Side-chain substitutions in an antibody Fv directed at a bacterial DUF4160 protein

The surface covered by the binder lay mostly on the beta strands of a bacterial DUF4160 domain-containing protein, extending over neighboring loops and onto a helix near the C-terminus. It was a mixed surface, with acidic and basic side chains set among aromatic and aliphatic ones. The binder was an antibody Fv, made of heavy and light variable domains.

Target sequence: MFRIKGYRFYFLSNEESRMHIHIECEDGEAKFWIEPIVSLATYCRLKSHKLNEIQRIVEWKKDEIVKEWKKYFGKR

Starting Fv: VH: EVQLLESGGGLVQPGGSLRLSCAASGFTLSSYWMAWVRQAPGKGLEWVSLLTRFSGETYYADSVKGRFTISRDNSKNTLFLQMNRLRVEDTAVYFCVRLVFRGGFYGDLWGRGTLVTVSS VL: DIQMTQSPSTLSASVGDRVTMTCRASQTIDDYLAWYQQKPGKAPKLLIYQASKLESGIPSRFSGSGSGTEFTLTISSLQPDDVATYYCQQDYRLFTFGLGTKVEIK

Backbone model:
């Protein structure tokens, strides 16, 4: 989907109906829920300052993420 | 030094099962995204299954979903593909692939492949 | 799914020629594209990642360019060792490979 500051933000599948986005970087990974509010779903090996930075990016890009989710996986 | 070695291919009848193994050496398998990619005779490449690093989430191509299961045994540094209800169209060489993260995921290490033939 | 279209399907050239092949995505994939080389009876080998970045150990005569939907692999001076089939692969959403371009020496 896009890259910012060494983070890759991407979709894998829509097996979970709740809108979400995956994040990968050299150190670890995370998943964030997009609705009803942006919130951390899971993470591995990321420190809190990185998780906070990722959350701010997801919030900043929320409209783009919603648009791309609906484009690839249909309406939600 | 660093290699992947597939095994477990062979001839099987439609509806049958096979389990492919991929032994990794020279690196820790769970530190990388791992994939199975197949190539039918004389055809191109098709991704089959994906296992994420760290968390070990699994993903499948629609053509194999519900029939194939990717897994790993970290104590043996080995990746597996359990293939059930095999069909003729599953006939292919199956490659084990290590995916390196470089802003995206790319197959920087491939095994030599193992042939699966599904035939009546 | 994101479709990857490679052209030409077969390309014949002489040793020393500049060789160019293309890969087109059915939608924008930004720069999430790799090129692989596969020789007969062998596994694919990564050449280019992120559309244009050369993998370690790959000769500098290989280069990649493009972004969005149009991508090019160039061999600046074709060598006999470059006889192979070349695949592009997107990783923008899961993975899709092109059907390949077979390169031959005439």
């Amino acid at each position: 989907m896009f890259r910012i500051k060494g983070y890759r933000f991407y979709f894998l599948s829509n097996e979970e109906s709740r809108m979400h986005i995956h994040i990968e970087c050299e150190d670890g990974e995370a998943k964030f829920w997009i609705e009803p509010i942006v919130s951390l779903a899971t993470y591995c090996r990321l420190k809190s300052h990185k998780l906070n930075e990722i959350q701010r990016i997801v919030e900043w890009k929320k409209d783009e993420i919603v648009k791309e989710w609906k484009k690839y996986f249909g309406k939600r | 030094e660093v290699q992947l070695l597939e095994s477990g291919g062979g001839l099987v009848q439609p509806g049958g099962s096979l389990r492919l193994s991929c032994a990794a050496s020279g690196f820790t398998l769970s530190s990388y995204w791992m994939a199975w990619v197949r190539q039918a005779p004389g055809k191109g490449l098709e991704w089959v299954s994906l296992l994420t690093r760290f968390s070990g989430e699994t993903y499948y191509a629609d053509s194999v979903k519900g029939r194939f299961t990717i897994s790993r045994d970290n104590s043996k540094n080995t990746l597996f593909l359990q293939m059930n209800r095999l069909r003729v169209e599953d006939t292919a060489v199956y490659f084990c692939v290590r995916l390196v993260f470089r802003g995206g995921f790319y197959g920087d290490l491939w095994g030599r492949g193992t042939l699966v033939t599904v035939s009546s | 799914d994101i479709q990857m279209t490679q052209s030409p399907s077969t390309l014949s050239a002489s040793v020393g020629d500049r060789v160019t092949m293309t890969c087109r995505a059915s939608q924008t994939i930004d720069d999430y594209l790799a090129w692989y080389q596969q020789k007969p009876g062998k596994a694919p080998k990564l050449l280019i990642y992120q559309a244009s970045k050369l993998e370690s150990g790959i000769p500098s005569r290989f280069s990649g360019s493009g972004s969005g939907t149009e991508f090019t692999l160039t061999i600046s001076s074709l060598q006999p060792d470059d006889v192979a089939t070349y695949y592009c692969q997107q990783d923008y959403r899961l993975f899709t490979f092109g059907l390949g371009t077979k390169v031959e020496i005439k």

Binder residues carry the prefix H: or L: for the heavy or light chain, and residues without a prefix belong to the target. Numbering is sequential along each chain and follows no antibody scheme. All structures and binding outcomes described here were computed, and none was measured.

In the starting model, the heavy chain covered Tyr10, Leu12 and the region around Glu24 and Glu29, while the light chain met Met1, Arg3, Arg8 and Tyr72. Each candidate was made from the running best, initially the starting Fv, and compared with it.

Candidate 1. H:Phe54Leu, in CDR-H2, was predicted to destabilize the complex severely. The phenylalanine had rested against Gly28, Glu29, Cys44 and Arg45, whereas the leucine variant could not be placed reliably on the target. Leucine is also hydrophobic, but it is smaller and branched, so this patch probably required the broad, flat face of a ring. The starting Fv remained the running best.

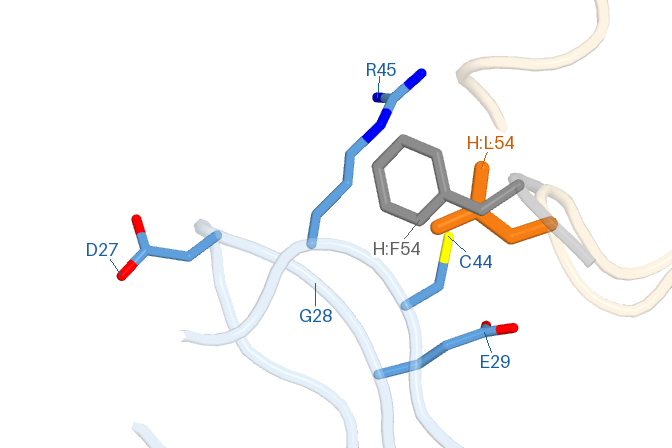
H:Phe54Leu near Gly28, Glu29, Cys44 and Arg45, with the old side chain in gray, the new one in orange and target residues in blue. Only one of the repeated predictions is pictured each time, with dashes for its possible hydrogen bonds; the text follows the consensus of the predictions, so the two can differ.

Candidate 2. With H:Arg53Lys, also in CDR-H2, predicted binding was much weaker. The arginine had formed a salt bridge with Glu24 and a hydrogen bond to the backbone of Cys25; with lysine, no dependable binding arrangement emerged. Since the positive charge was conserved, the result suggested a need for the planar guanidinium group, which can donate hydrogen bonds in several directions at once. The substitution was dropped.

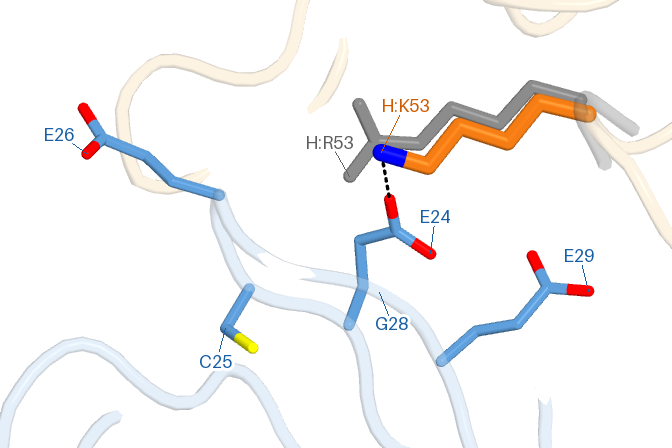
H:Arg53Lys beside target residues Glu24, Cys25, Glu26, Gly28 and Glu29.

Candidate 3. H:Phe101Tyr and L:Asp91Ser together caused a large loss of predicted stability. In CDR-H3, the phenylalanine had lain against Arg8, Glu24 and Cys25. In CDR-L3, the aspartate had held Arg8 through a salt bridge and a hydrogen bond from its own backbone. The variant's position on the target was uncertain. An added hydroxyl might have crowded the ring's site, and serine could not supply a negative charge, but the paired change did not separate these effects. Neither was kept.

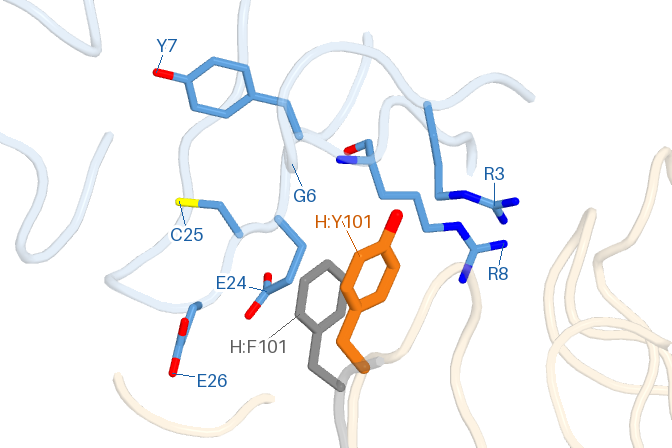
H:Phe101Tyr, with the variant laid onto the earlier design's pose, among residues including Arg8, Glu24 and Cys25.

Candidate 4. H:Arg53Trp greatly weakened predicted binding and was discarded. No trustworthy model of the complex was obtained to show what replaced the bonds to Glu24 and the Cys25 backbone. Tryptophan is planar and has a hydrogen-bond donor, but it is bulky and uncharged, which presumably made it a poor partner for this acidic site.

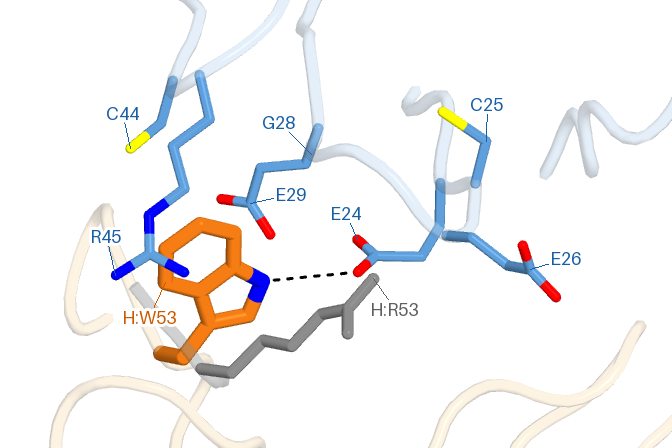
H:Arg53Trp with the target segment from Glu24 to Glu29 and the nearby Cys44 and Arg45.

Candidate 5. The CDR-H3 substitution H:Phe105Leu was predicted to be strongly destabilizing. The ring had been in contact with Glu24, and without it the Fv had no well-defined placement. That modest contact did not readily explain so large an effect, although the ring may also have supported the shape of its loop. Phenylalanine was retained.

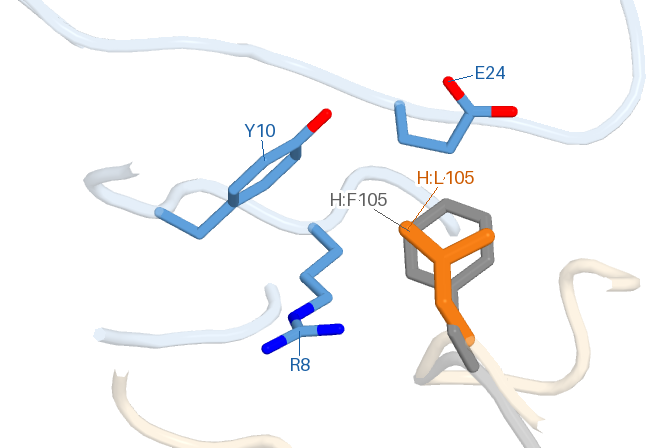
H:Phe105Leu near Arg8, Tyr10 and Glu24 of the target.

Candidate 6. L:Tyr32Asp, in CDR-L1, left predicted binding essentially unchanged. The tyrosine had lain against Arg3 and Arg8, and the aspartate formed salt bridges with both. Elsewhere, H:Phe101 gained contact with Glu26, but H:Tyr59 lost Ser13, and L:Tyr92 lost its backbone hydrogen bond to Arg8 and its contact with Tyr72. Charge pairing apparently compensated for the lost packing without exceeding it, and the running best stood.

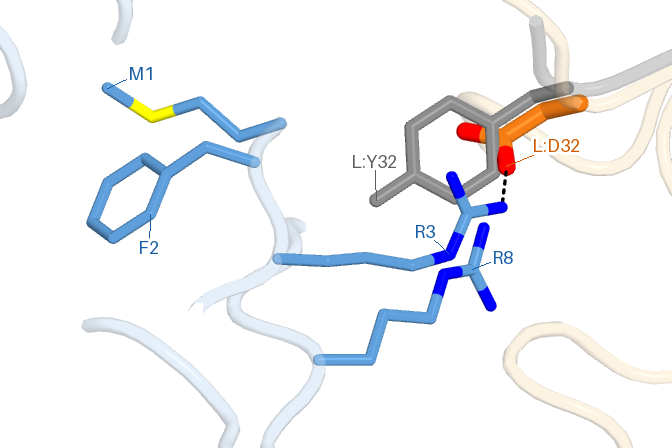
L:Tyr32Asp facing Met1, Phe2, Arg3 and Arg8.

Candidate 7. Combining H:Arg53Lys with H:Gly103Glu gave far weaker predicted binding. The arginine had bonded to Glu24 and Cys25, and the backbone of the CDR-H3 glycine to Arg3; the variant yielded no reliable complex. Glutamate might in principle have paired with Arg3, but it did not rescue the design. Because the lysine alone had already been highly damaging, the glutamate's own effect remained unknown. Both substitutions were set aside.

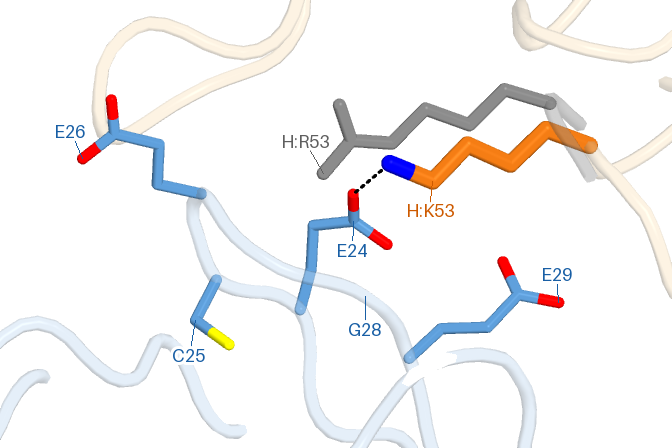
H:Arg53Lys, one of the paired substitutions, near Glu24, Cys25, Glu26, Gly28 and Glu29.

Candidate 8. H:Gly107Ala made no appreciable difference to the predicted stability of the complex. Neither glycine nor alanine at this CDR-H3 position touched the target consistently. The loop seemed to accommodate an extra methyl group that had nothing to bind, and the substitution was not carried forward.

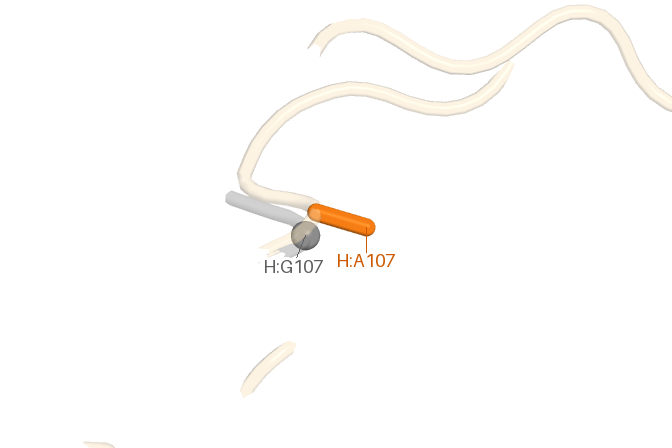
H:Gly107Ala, with no target residue close enough to be drawn.

Candidate 9. H:Tyr59Thr, in CDR-H2, was predicted to stabilize the complex. The tyrosine had leaned on Leu12 and Ser13. Threonine kept the contact with Leu12 and added a hydrogen bond to its backbone, probably because its hydroxyl sits on a much shorter side chain. H:Thr52 also came against Leu12, and new hydrogen bonds joined the H:Ser55 backbone to Glu29 and the L:Tyr92 backbone to that of Met1. The salt bridge from framework residue H:Lys65 to Glu15 was lost, as was the contact of L:Tyr92 with Tyr72. These scattered changes suggested that the Fv had settled slightly differently. This candidate became the running best.

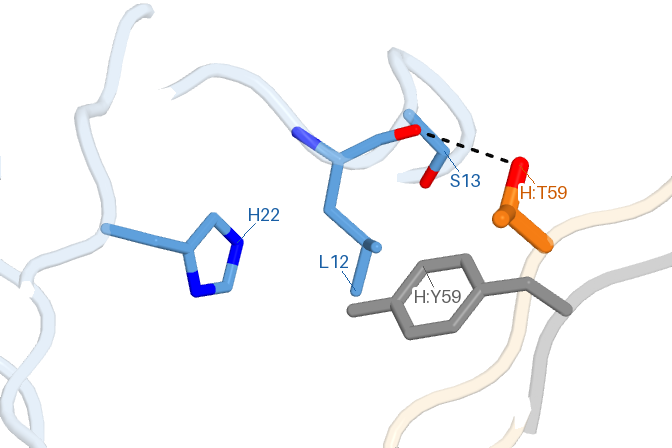
H:Tyr59Thr beside Leu12, Ser13 and His22.

Candidate 10. Predicted binding fell sharply with H:Arg53Ile. In the running best, the arginine paired with Glu24 and hydrogen-bonded to the backbones of Cys25 and Glu26. An isoleucine side chain can do neither, and the variant had no credible docked arrangement. Taken with lysine and tryptophan, this implied that the site needed arginine's combination of charge, reach and hydrogen-bond donors. Arginine stayed.

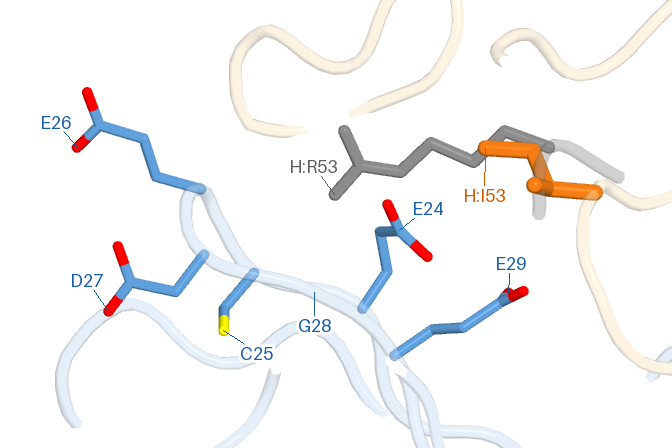
H:Arg53Ile alongside the target segment from Glu24 to Glu29.

Candidate 11. L:Tyr32Asp, now in the presence of H:Thr59, was again about neutral for predicted binding. Ring contacts with Arg3 and Arg8 gave way to salt bridges with the same residues, while L:Leu94 lost contact with Tyr10. Exposed charges give up favorable interactions with water when they pair, which may explain why the exchange brought no net gain. It was not adopted.

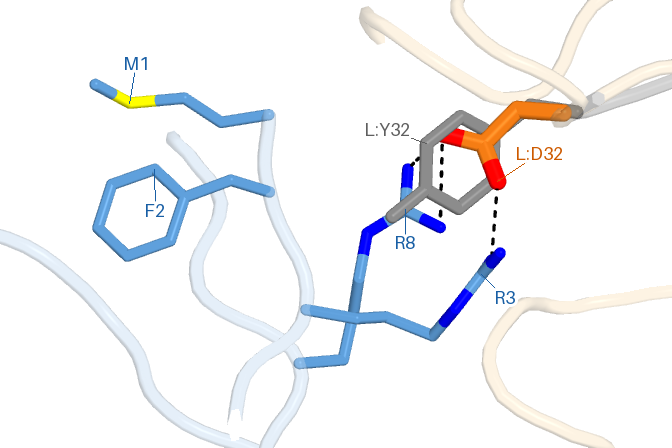
L:Tyr32Asp with Arg3, Arg8 and the neighboring Met1 and Phe2.

Candidate 12. L:Asp91Gly was predicted to destabilize the complex greatly. The aspartate had engaged Arg8 with both its side chain and its backbone, and the glycine variant could not be positioned with any assurance. Glycine removes the carboxylate and may also loosen the loop. This single substitution showed the importance of the aspartate in the model, and made its loss a plausible contributor in candidate 3. The running best was unchanged.

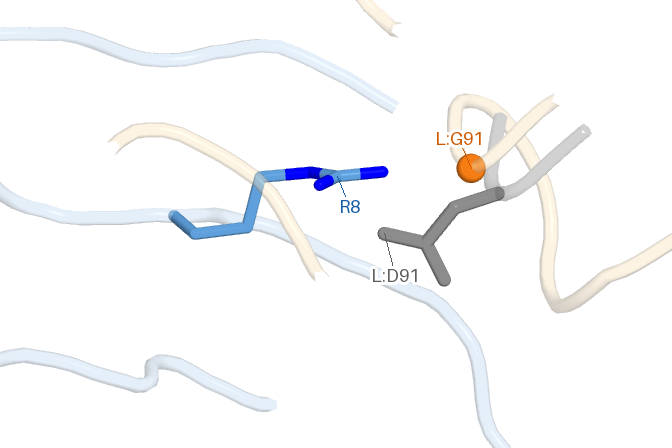
L:Asp91Gly opposite Arg8 of the target.

Candidate 13. With H:Ser55Leu and L:Arg93Tyr together, predicted binding was stronger. In CDR-H2, leucine gave up the serine's side-chain hydrogen bond to Glu29, kept the backbone one, and nestled against Glu29, Thr42, Tyr43 and Cys44. Glu29 found other partners, gaining hydrogen bonds from H:Trp33 and the H:Arg53 backbone and a salt bridge with H:Arg53. In CDR-L3, tyrosine preserved the arginine's contact with Tyr72 and added a hydrogen bond to Glu68. Both the added nonpolar surface and the new bond to the helix could have helped, but neither substitution was tested alone. Both entered the running best.

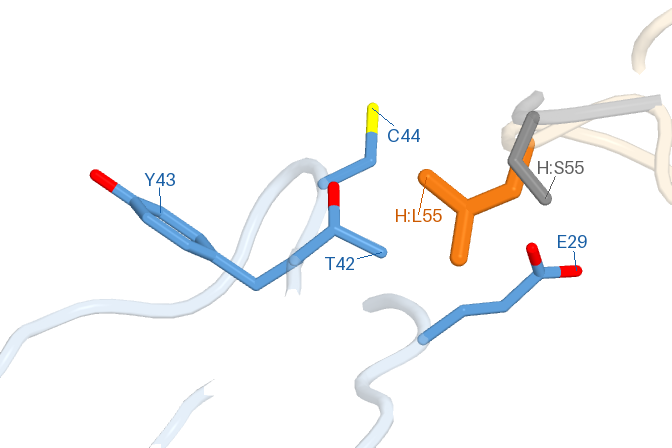
H:Ser55Leu against Glu29, Thr42, Tyr43 and Cys44.

Candidate 14. L:Tyr32Phe increased the predicted stability of the complex. The ring still lay against Arg3 and Arg8 and now reached Phe2 as well. Removing the hydroxyl probably let it fit closer to that nonpolar neighbor. Tyrosine and aspartate had served about equally, so the advantage seemed to lie in combining contact with the arginines and extra hydrophobic packing. The phenylalanine was carried forward.

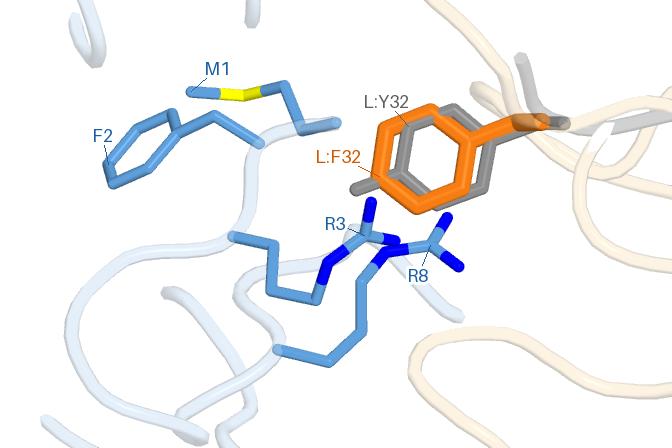
L:Tyr32Phe next to Met1, Phe2, Arg3 and Arg8.

Candidate 15. L:Asp30Gln, in CDR-L1, neither stabilized nor destabilized the predicted complex to any clear degree. Aspartate had only grazed Met1, and glutamine made similarly faint contact with Met1 and Phe2, while L:Phe32 gained contact with Met1. The position appeared too peripheral for this change in charge and length to matter, and aspartate was kept.

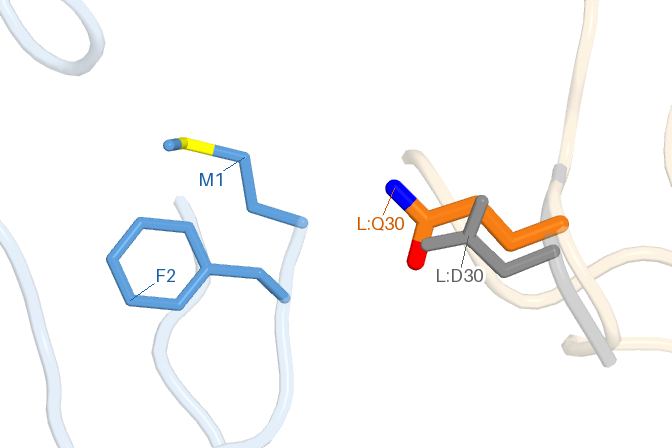
L:Asp30Gln near Met1 and Phe2.

Candidate 16. Predicted binding stayed about the same with H:Val100Thr. Neither residue at this CDR-H3 position made a persistent contact with the target. Threonine resembles valine in size and branching, so it presumably left the loop undisturbed. The running best was retained.

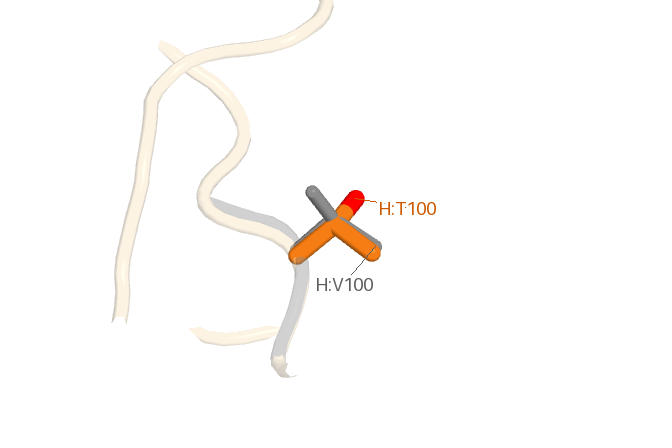
H:Val100Thr, which had no target residue near enough to show.

The best design overall was candidate 14, carrying H:Ser55Leu, H:Tyr59Thr, L:Tyr32Phe and L:Arg93Tyr. Its predicted binding was much stronger than that of the starting Fv, and its interface was modelled with confidence.

Final Fv: VH: EVQLLESGGGLVQPGGSLRLSCAASGFTLSSYWMAWVRQAPGKGLEWVSLLTRFLGETTYADSVKGRFTISRDNSKNTLFLQMNRLRVEDTAVYFCVRLVFRGGFYGDLWGRGTLVTVSS VL: DIQMTQSPSTLSASVGDRVTMTCRASQTIDDFLAWYQQKPGKAPKLLIYQASKLESGIPSRFSGSGSGTEFTLTISSLQPDDVATYYCQQDYYLFTFGLGTKVEIK

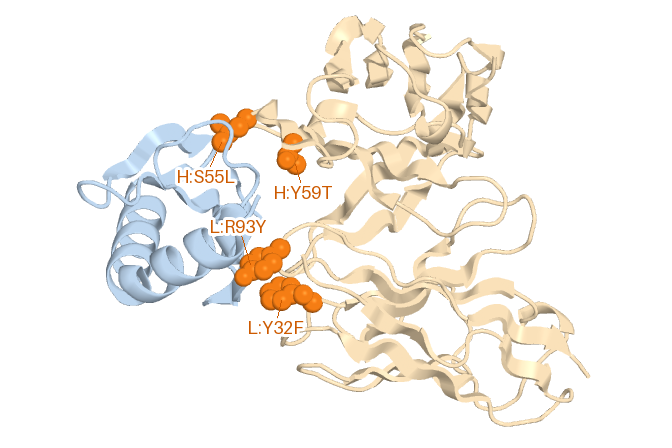
The whole final complex, with the target in pale blue, the binder in pale orange and the side chains that differ from the start as orange spheres.

The predictions favored a binder that met the target's central charges with specific partners: arginine at H:53 for Glu24 and the adjoining backbone, and aspartate at L:91 for Arg8. They also favored phenylalanine at H:54, over Gly28, Glu29, Cys44 and Arg45, and at H:105, against Tyr10 and Glu24. H:Trp33, H:Phe101 and L:Tyr92 completed this core, although none was varied alone.

Around the core, the models preferred a short hydroxyl-bearing side chain at H:59 for the Leu12 backbone and a nonpolar ring at L:32 for Phe2, Arg3 and Arg8. Leucine at H:55, reaching Thr42 to Cys44, and tyrosine at L:93, reaching Glu68 and Tyr72, were favored as a pair. The changes to avoid were replacing H:Arg53, even with lysine, removing the L:91 carboxylate, and exchanging the ring at H:54 or H:105 for leucine. Little predicted benefit came from extra salt bridges at L:32, or from modest changes at L:30, H:100 and H:107, which had little or no contact with the target.